A tryptophan sits on a helix of the target, a DUF6876 domain-containing protein, offering a broad aromatic surface next to a tyrosine and an aspartate. A mostly hydrophobic loop lies on one side of this site and a strand on the other. The binder is an antibody Fv, numbered sequentially along each chain. Every structure and every verdict here comes from computation, and no affinity has been measured.

Target sequence: MTLSKSDLSQFYGTTAYHPWSILFRNMFLTDGAKHVAEEGNAYWLMDAIASHQPDCLKHQMLREIQFWKLERKGNGAVLTCKKDSGHKPTVRQEIEFTDFPLDEIALYVAPIDDRRYVIMLPTEN

Starting Fv: VH: EVQLQESGPGLVQPSQSLSITCTVSGFSDTFQIDHWVRQSPGKGLEWLGVILDHGTTEYNAAFISRLSISKDNSKSQVFFKMNSLQTNDTAIYFCVRQNVGIRALYYWGQGTLVTVSA VL: DVLMTQTPLSLPVSLGDQASISCRSSQTYLESFGDYGFEWYLQKPGQSPKLLIYKASKRASGVPDRFSGSGSGTDFTLKISRVEAADLGVYYCFQGFQFPLTFGGGTKLEIK

This is the structural model for those sequences.
């Protein structure tokens, strides 16, 4: 199944916060983020975002919201996290290769409560 | 192309510690997830643990009291240490790098045989 | 721990036969943990295990289409439509849904 940009427009909110990895017990996916992970073969992307959280959460602005973007480059991709649209990336990770089906995708991370965080599509914020 | 090479001691005496170094080449050093797996005639393939690029680890509970996984990103190396070896720890030990795109145990080293014998 | 039970333990075949290997997990896949994947591996003598199938049914790069994986829940199957000499070795199933990650005991595909 190939993920398309039009598929993403159907997600406005979420019915639940979905755990996906026992490595990241305090991290969750919205319905839209779960759809991306499943249909885009992209649970690795959720893992990558989650793995950066100890570093991200040192920054006050990133405890409130994080702006993640994955952009394809050749056979691979570049993953970035920004504090705001006008800021330099706080995180930049090069991915050697991936079969992610879209040229790019944006994801947000936001707190559920003091300890737990959720990955979501921008339209679900 | 990603390549992994294990370097270990070969022969270890009972009660001693095992140290194995996995050297990884052929890709970016940005973020990686590395596993250790061993294979023995009695128990087949056993997953031992995993380390993420930032040092977070998870261990098989059966080994957690004597197992330590660490890494040095500047050298592209992953380290495996297991204490208190006994003869039933005789096995081929593999380092395995997870493929980031498909999230599967794709890149396997050749393995290094460790024999525990008095 | 999730127990992965493979059957048969030994599968004698003639070249050109269809082969079928089953793997049963002691626990069902929890959808909320995503797709670490149910995987199949082939290990030839003197070699490391080699990924054949990930996410239960997707072939790894370079794996011929005569290999197919299927299944869900607790029951998974690997089929080889026309066995070639290069397919001989030991096949392992693997679950990545729950720590500790676990392998099946293996199925040796060998000549009758």

At the outset, the heavy-chain CDR-H3 loop meets the target's Tyr43, Trp44 and Asp47, while CDR-H1 reaches Ser51 and the strand around Gln93. CDR-H2 and the light chain cover the target loop from Trp20 to Phe24. Each variant is built on the best design so far, called the parent sequence, and compared with it.

The first variant combines heavy-chain G26K with light-chain E31Y and D35W. Gly26 and Glu31 have no stable contact, and Asp35 only grazes the target's Asn41 and Tyr43. Versus the parent sequence, this variant is predicted to be the weaker binder. It yields no reliable pose, so contacts cannot explain the result.

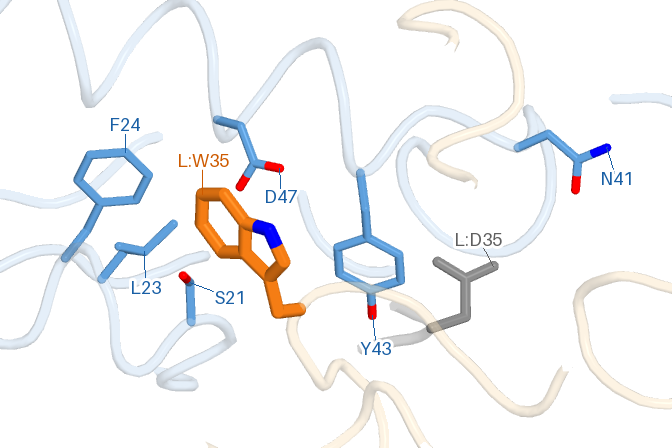
Light-chain D35W overlaid on the earlier pose near the target's Asn41 and Tyr43, with the old side chain gray, the new one orange and target residues blue. Here and below, any dashes link polar atoms that lie close in one sampled model; the text goes by what most predictions agree on, which may be fewer bonds.

Heavy-chain R103L comes with light-chain G34V. Arg103 rests on the target's Tyr43 and Trp44 and forms a salt bridge with Asp47, while Gly34 brushes Trp20 and Tyr43. With both installed, the Fv is expected to be an inferior binder. Leu103 retains only Tyr43, and Val34 hardly touches it. Losing the charge pair is a plausible cause, though the valine may contribute.

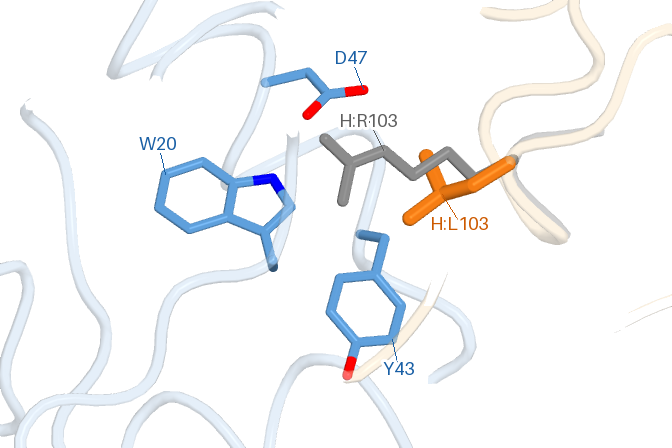
Heavy-chain R103L with the target's Trp20, Tyr43 and Asp47.

Next are heavy-chain E58Q, at a position with no persistent contact, and light-chain G34A, at the glycine near the target's Trp20 and Tyr43. With these in place, the target is predicted to be engaged less well. Neither new residue holds a contact, and a few contacts appear elsewhere, leaving the decline unexplained.

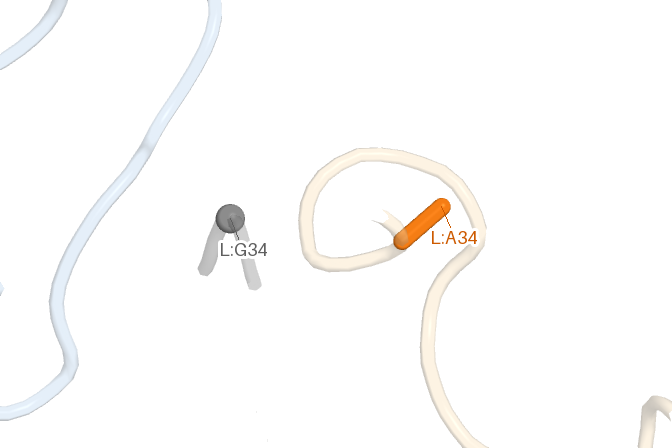
Light-chain G34A, with no target residue near enough to draw.

Heavy-chain L52R replaces a leucine lying against the target's Leu23 and Phe24, and light-chain K55R replaces a lysine against Asn41. The predicted effect is a looser hold. No dependable pose emerges. A charge would be poorly suited to that hydrophobic patch, but this remains an inference.

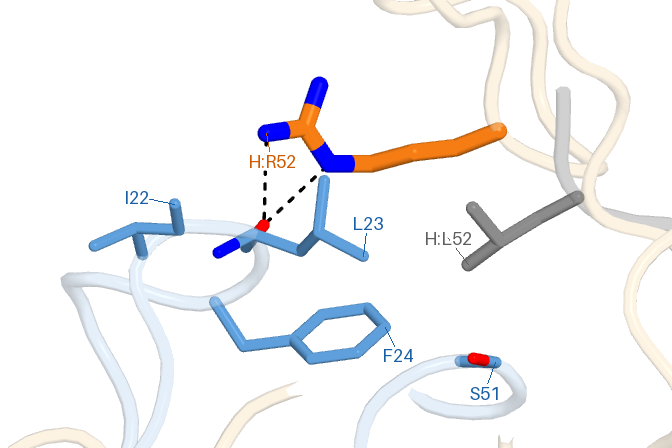
Heavy-chain L52R with the target's Ile22, Leu23, Phe24 and Ser51.

Two heavy-chain substitutions follow, F31V and G101F. Phe31 contacts the target's Ser51 and Gln93, and Gly101 makes a backbone hydrogen bond to Trp44. Against the parent sequence, this variant is predicted to be a far stronger binder, and it becomes the new parent. The pose shifts: Val31 settles against Asp47, Ala48 and Ser51, Phe101 meets Trp44, and heavy-chain Ile33 and Val50 reach Leu23. The smaller valine may let the helix approach while the new ring covers the tryptophan, but their contributions cannot be separated.

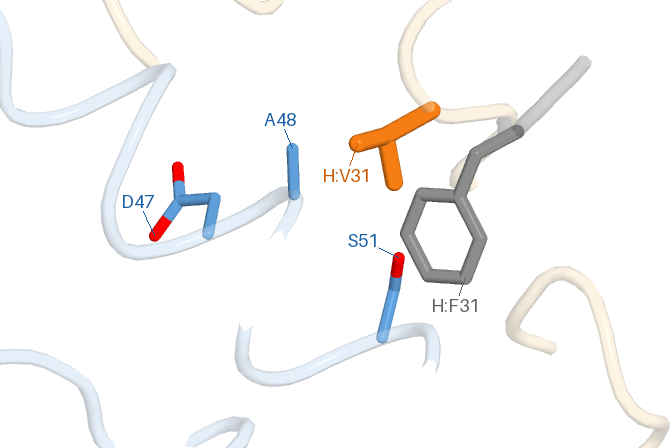
Heavy-chain F31V with the target's Asp47, Ala48 and Ser51.

Heavy-chain T30N is paired with light-chain F33Y. Thr30 now touches the target's Trp44 and hydrogen-bonds through its backbone to Gln93, while Phe33 lies along Pro19 to Ile22. Once both are installed, the model predicts an inferior binder. Asn30 merely skims Ile95 and Phe97, and Tyr33 keeps only Ser21 and Ile22. Thinner contact on both flanks may be responsible.

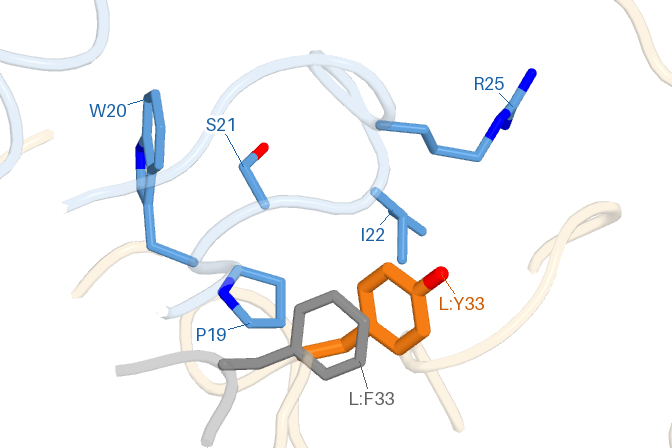
Light-chain F33Y with the target's Pro19 to Ile22 and Arg25.

The next heavy-chain pair is V31H and R103A. Val31 sits on the target's Asp47, Ala48 and Ser51, and Arg103, in this pose, contacts Tyr43 and hydrogen-bonds to the Trp20 backbone. Computed engagement of the target is poorer than with the parent sequence. His31 retains only Ser51, and Ala103 has no lasting contact. A ring may fit the helix less snugly than valine, and alanine is probably too short to replace arginine.

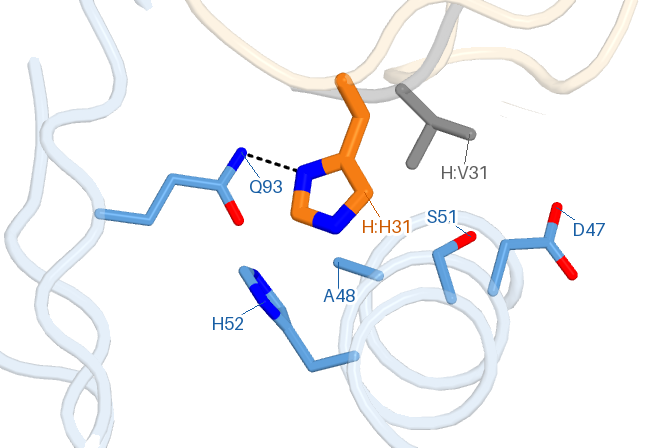
Heavy-chain V31H with the target's Asp47, Ala48, Ser51, His52 and Gln93.

Heavy-chain V100F arrives with light-chain G34S. Val100 only grazes the target's Trp44 and Asp47, and Gly34 currently has no stable partner. The hold on the target is predicted to tighten, and both substitutions are carried forward. Phe100 lies against Trp44 and Ala48, and neighboring Phe101 gains Ile95. Ser34 hydrogen-bonds to the Trp20 backbone and touches Tyr43, while heavy-chain Arg103 gives up its own bond to Trp20. Fuller aromatic packing and the serine's hydrogen bonding could both help.

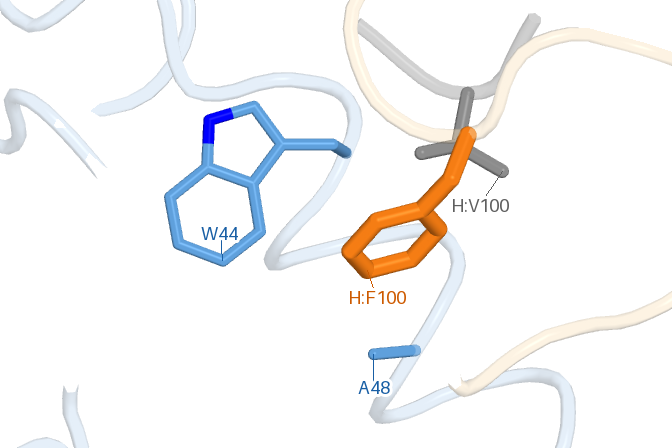
Heavy-chain V100F with the target's Trp44 and Ala48.

Heavy-chain D53H alters a residue without a regular contact, and light-chain G96T one that brushes the target's Ile22. Relative to the parent sequence, the variant is predicted to bind more strongly, so it takes over as parent. His53 only skims Ser51, Thr96 stays marginal at Ile22, and heavy-chain Thr30 and His54 lose hydrogen bonds. The contacts do not account for the gain.

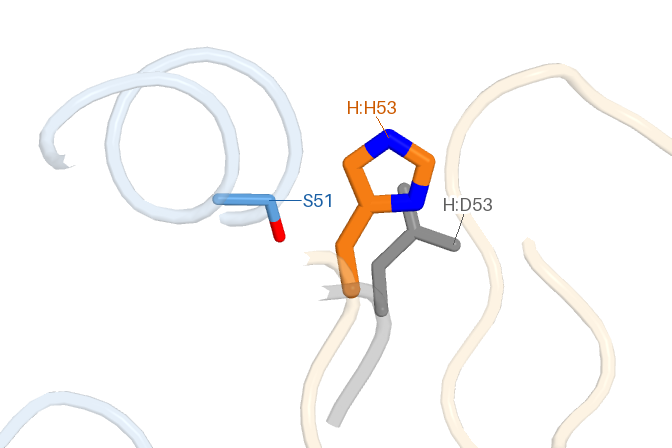
Heavy-chain D53H with the target's Ser51.

Heavy-chain H53N and F101W change the histidine grazing the target's Ser51 and the phenylalanine on Trp44 and Ile95. With these installed, the Fv is expected to be a markedly inferior binder. Asn53 has no steady partner, while Trp101 touches the same residues as before. The larger ring may fit awkwardly, or His53 may matter more than its light contact suggests.

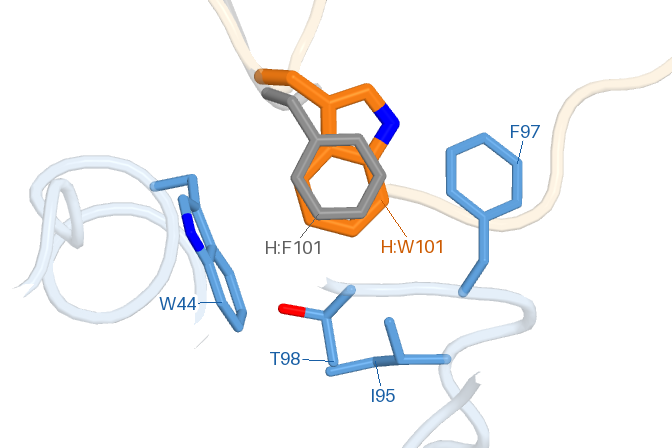
Heavy-chain F101W with the target's Trp44, Ile95, Phe97 and Thr98.

Three heavy-chain substitutions come together: T30Y, E58P and F100W. Thr30 rests on the target's Gln93, Glu58 now forms a salt bridge with Arg25, and Phe100 covers Trp44 and Ala48. With all three in place, modelled engagement is worse. Tyr30 reaches Ile95 to Phe97 and Trp100 adds Ile95, but Pro58 loses the salt bridge, and contacts elsewhere with Phe24, Arg25 and Asp55 disappear. Gains along the strand apparently fail to offset those losses.

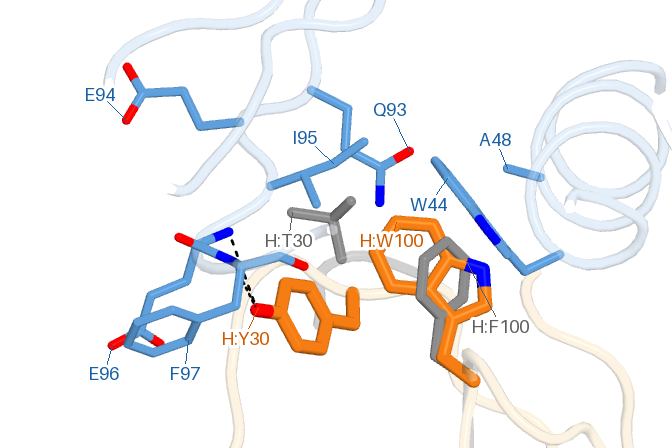
Heavy-chain F100W and T30Y with the target's Trp44, Ala48 and Gln93 to Phe97.

Heavy-chain R103M is combined with light-chain Q98F. Arg103 lies against the target's Tyr43, Trp44 and Asp47, again salt-bridged to the aspartate, and Gln98 brushes Ile22. The computed hold becomes looser. Met103 touches the same three residues without a charge, and Phe98 has no stable contact. This suggests that arginine's charged, hydrogen-bonding tip matters beyond its packing, although it is never replaced on its own.

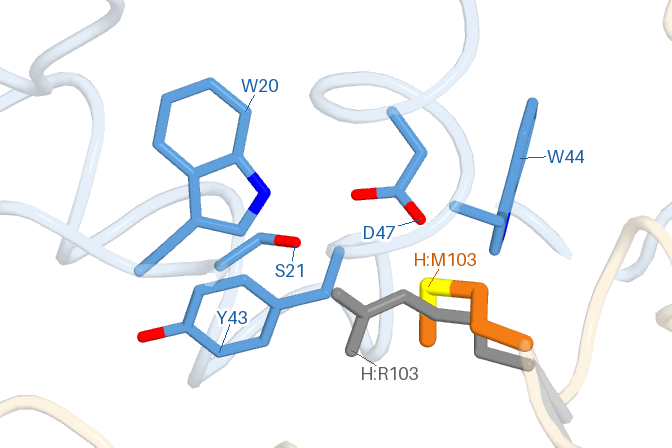
Heavy-chain R103M with the target's Trp20, Ser21, Tyr43, Trp44 and Asp47.

Light-chain F33H and S34D affect the phenylalanine along the target's Trp20 to Ile22 and the serine, now hydrogen-bonded to Tyr43. This variant is predicted to bind about as well as the parent sequence, which is retained. His33 makes only glancing contacts, and Asp34 just skims Trp20. So little change despite the lost contacts suggests a tolerant edge of the interface.

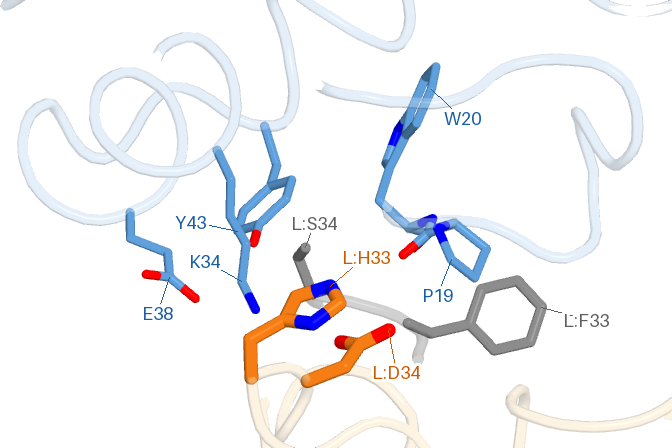
Light-chain F33H and S34D with the target's Pro19, Trp20, Lys34, Glu38 and Tyr43.

Light-chain S32D and F33L replace a serine grazing the target's Pro19 and the same phenylalanine on Trp20 to Ile22. With the pair installed, the prediction is a roughly equivalent binder, and the parent stands. Asp32 remains peripheral, while Leu33 settles on Pro19 and Trp20. An aromatic ring seems dispensable here.

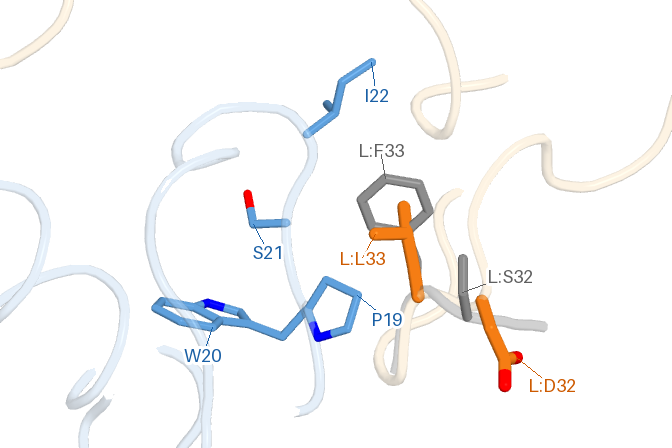
Light-chain F33L and S32D with the target's Pro19 to Ile22.

Heavy-chain H54A and E58D join light-chain F97R. His54 touches the target's Pro54 and hydrogen-bonds to Asp55, Glu58 pairs with Arg25, and Phe97 brushes Ile22. With these in place, the target is predicted to be engaged better, and all three enter the parent sequence. Ala54 keeps only Pro54, Asp58 preserves the salt bridge, and Arg97 remains marginal. Shorter side chains may seat CDR-H2 more comfortably, but no new contact explains the improvement.

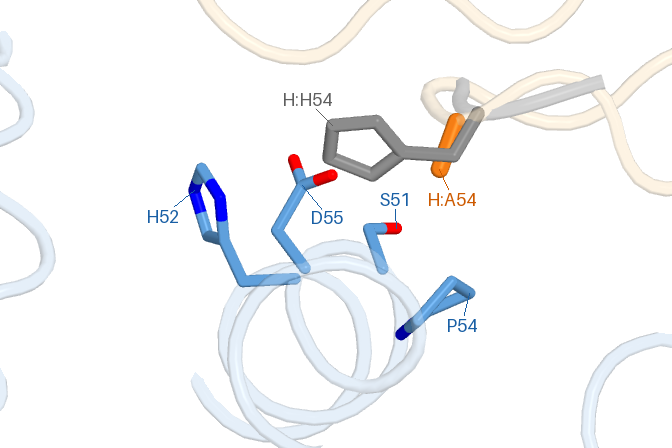
Heavy-chain H54A with the target's Ser51, His52, Pro54 and Asp55.

Heavy-chain T56N and light-chain T96I change threonines that lightly touch the target's Pro54 and Ile22, respectively. The expected hold is neither tighter nor looser, and neither substitution is kept. Both new residues stay on the fringe, which probably limits their influence.

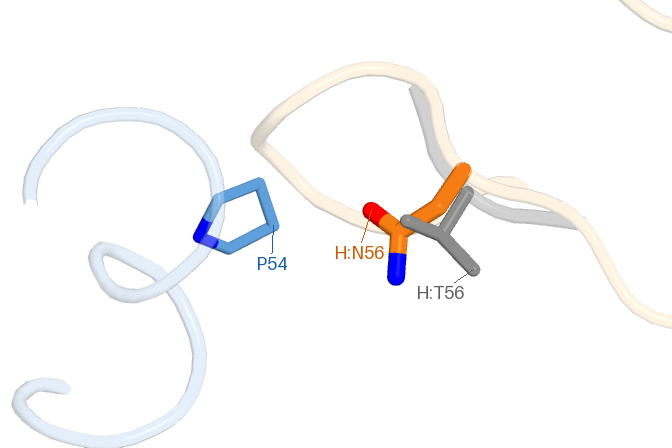
Heavy-chain T56N with the target's Pro54.

Light-chain F33Y returns, this time with light-chain T96S. Phe33 now lies on the target's Pro19, Trp20 and Ser21, and Thr96 grazes Ile22. Versus the parent sequence, this is predicted to be about an equally good binder, so the parent remains. Both replacements reproduce the old contacts. This hints that heavy-chain T30N drove the earlier decline involving F33Y, though the background has since changed.

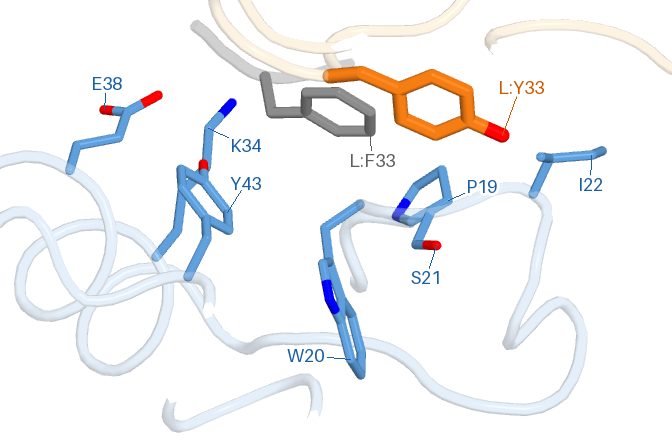
Light-chain F33Y with the target's Pro19 to Ile22, Lys34, Glu38 and Tyr43.

The best design overall carries heavy-chain F31V, D53H, H54A, E58D, V100F and G101F, plus light-chain G34S, G96T and F97R. Its interface is modelled with confidence, and it is predicted to bind far better than the starting Fv.

Final Fv: VH: EVQLQESGPGLVQPSQSLSITCTVSGFSDTVQIDHWVRQSPGKGLEWLGVILHAGTTDYNAAFISRLSISKDNSKSQVFFKMNSLQTNDTAIYFCVRQNFFIRALYYWGQGTLVTVSA VL: DVLMTQTPLSLPVSLGDQASISCRSSQTYLESFSDYGFEWYLQKPGQSPKLLIYKASKRASGVPDRFSGSGSGTDFTLKISRVEAADLGVYYCFQTRQFPLTFGGGTKLEIK

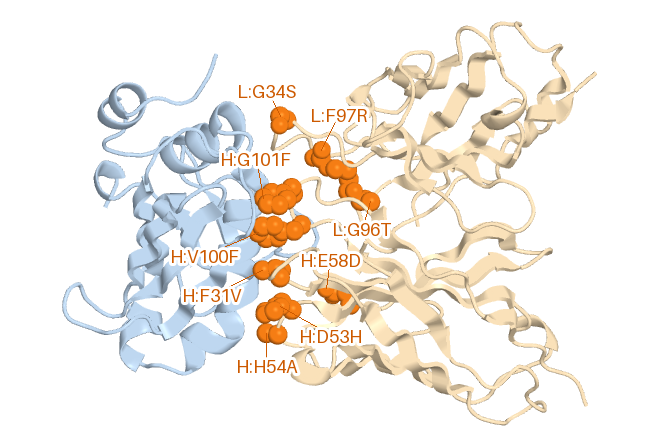
The whole final complex, with the target pale blue, the binder pale orange and side chains that differ from the start shown as orange spheres.

The predictions favor a binder that covers the target's Trp44 with phenylalanines at heavy-chain positions 100 and 101, reaching Ala48 and Ile95 as well. They favor a compact valine at heavy-chain 31 against the helix, and threonine at 30 beside Gln93. Around Leu23, the favored surface is hydrophobic, supplied by heavy-chain Ile33 and Leu52 and light-chain Phe99. Two salt bridges complete the interface, from heavy-chain Arg103 to the target's Asp47 and from heavy-chain Asp58 to its Arg25. Alanine suffices at heavy-chain 54, while light-chain positions 33 and 96 accept several side chains.

The predictions disfavor variants that remove the charge at heavy-chain 58 or 103, put arginine at 52, or enlarge either central phenylalanine to tryptophan. Because substitutions always came in groups, each of these preferences is an inference from combined changes.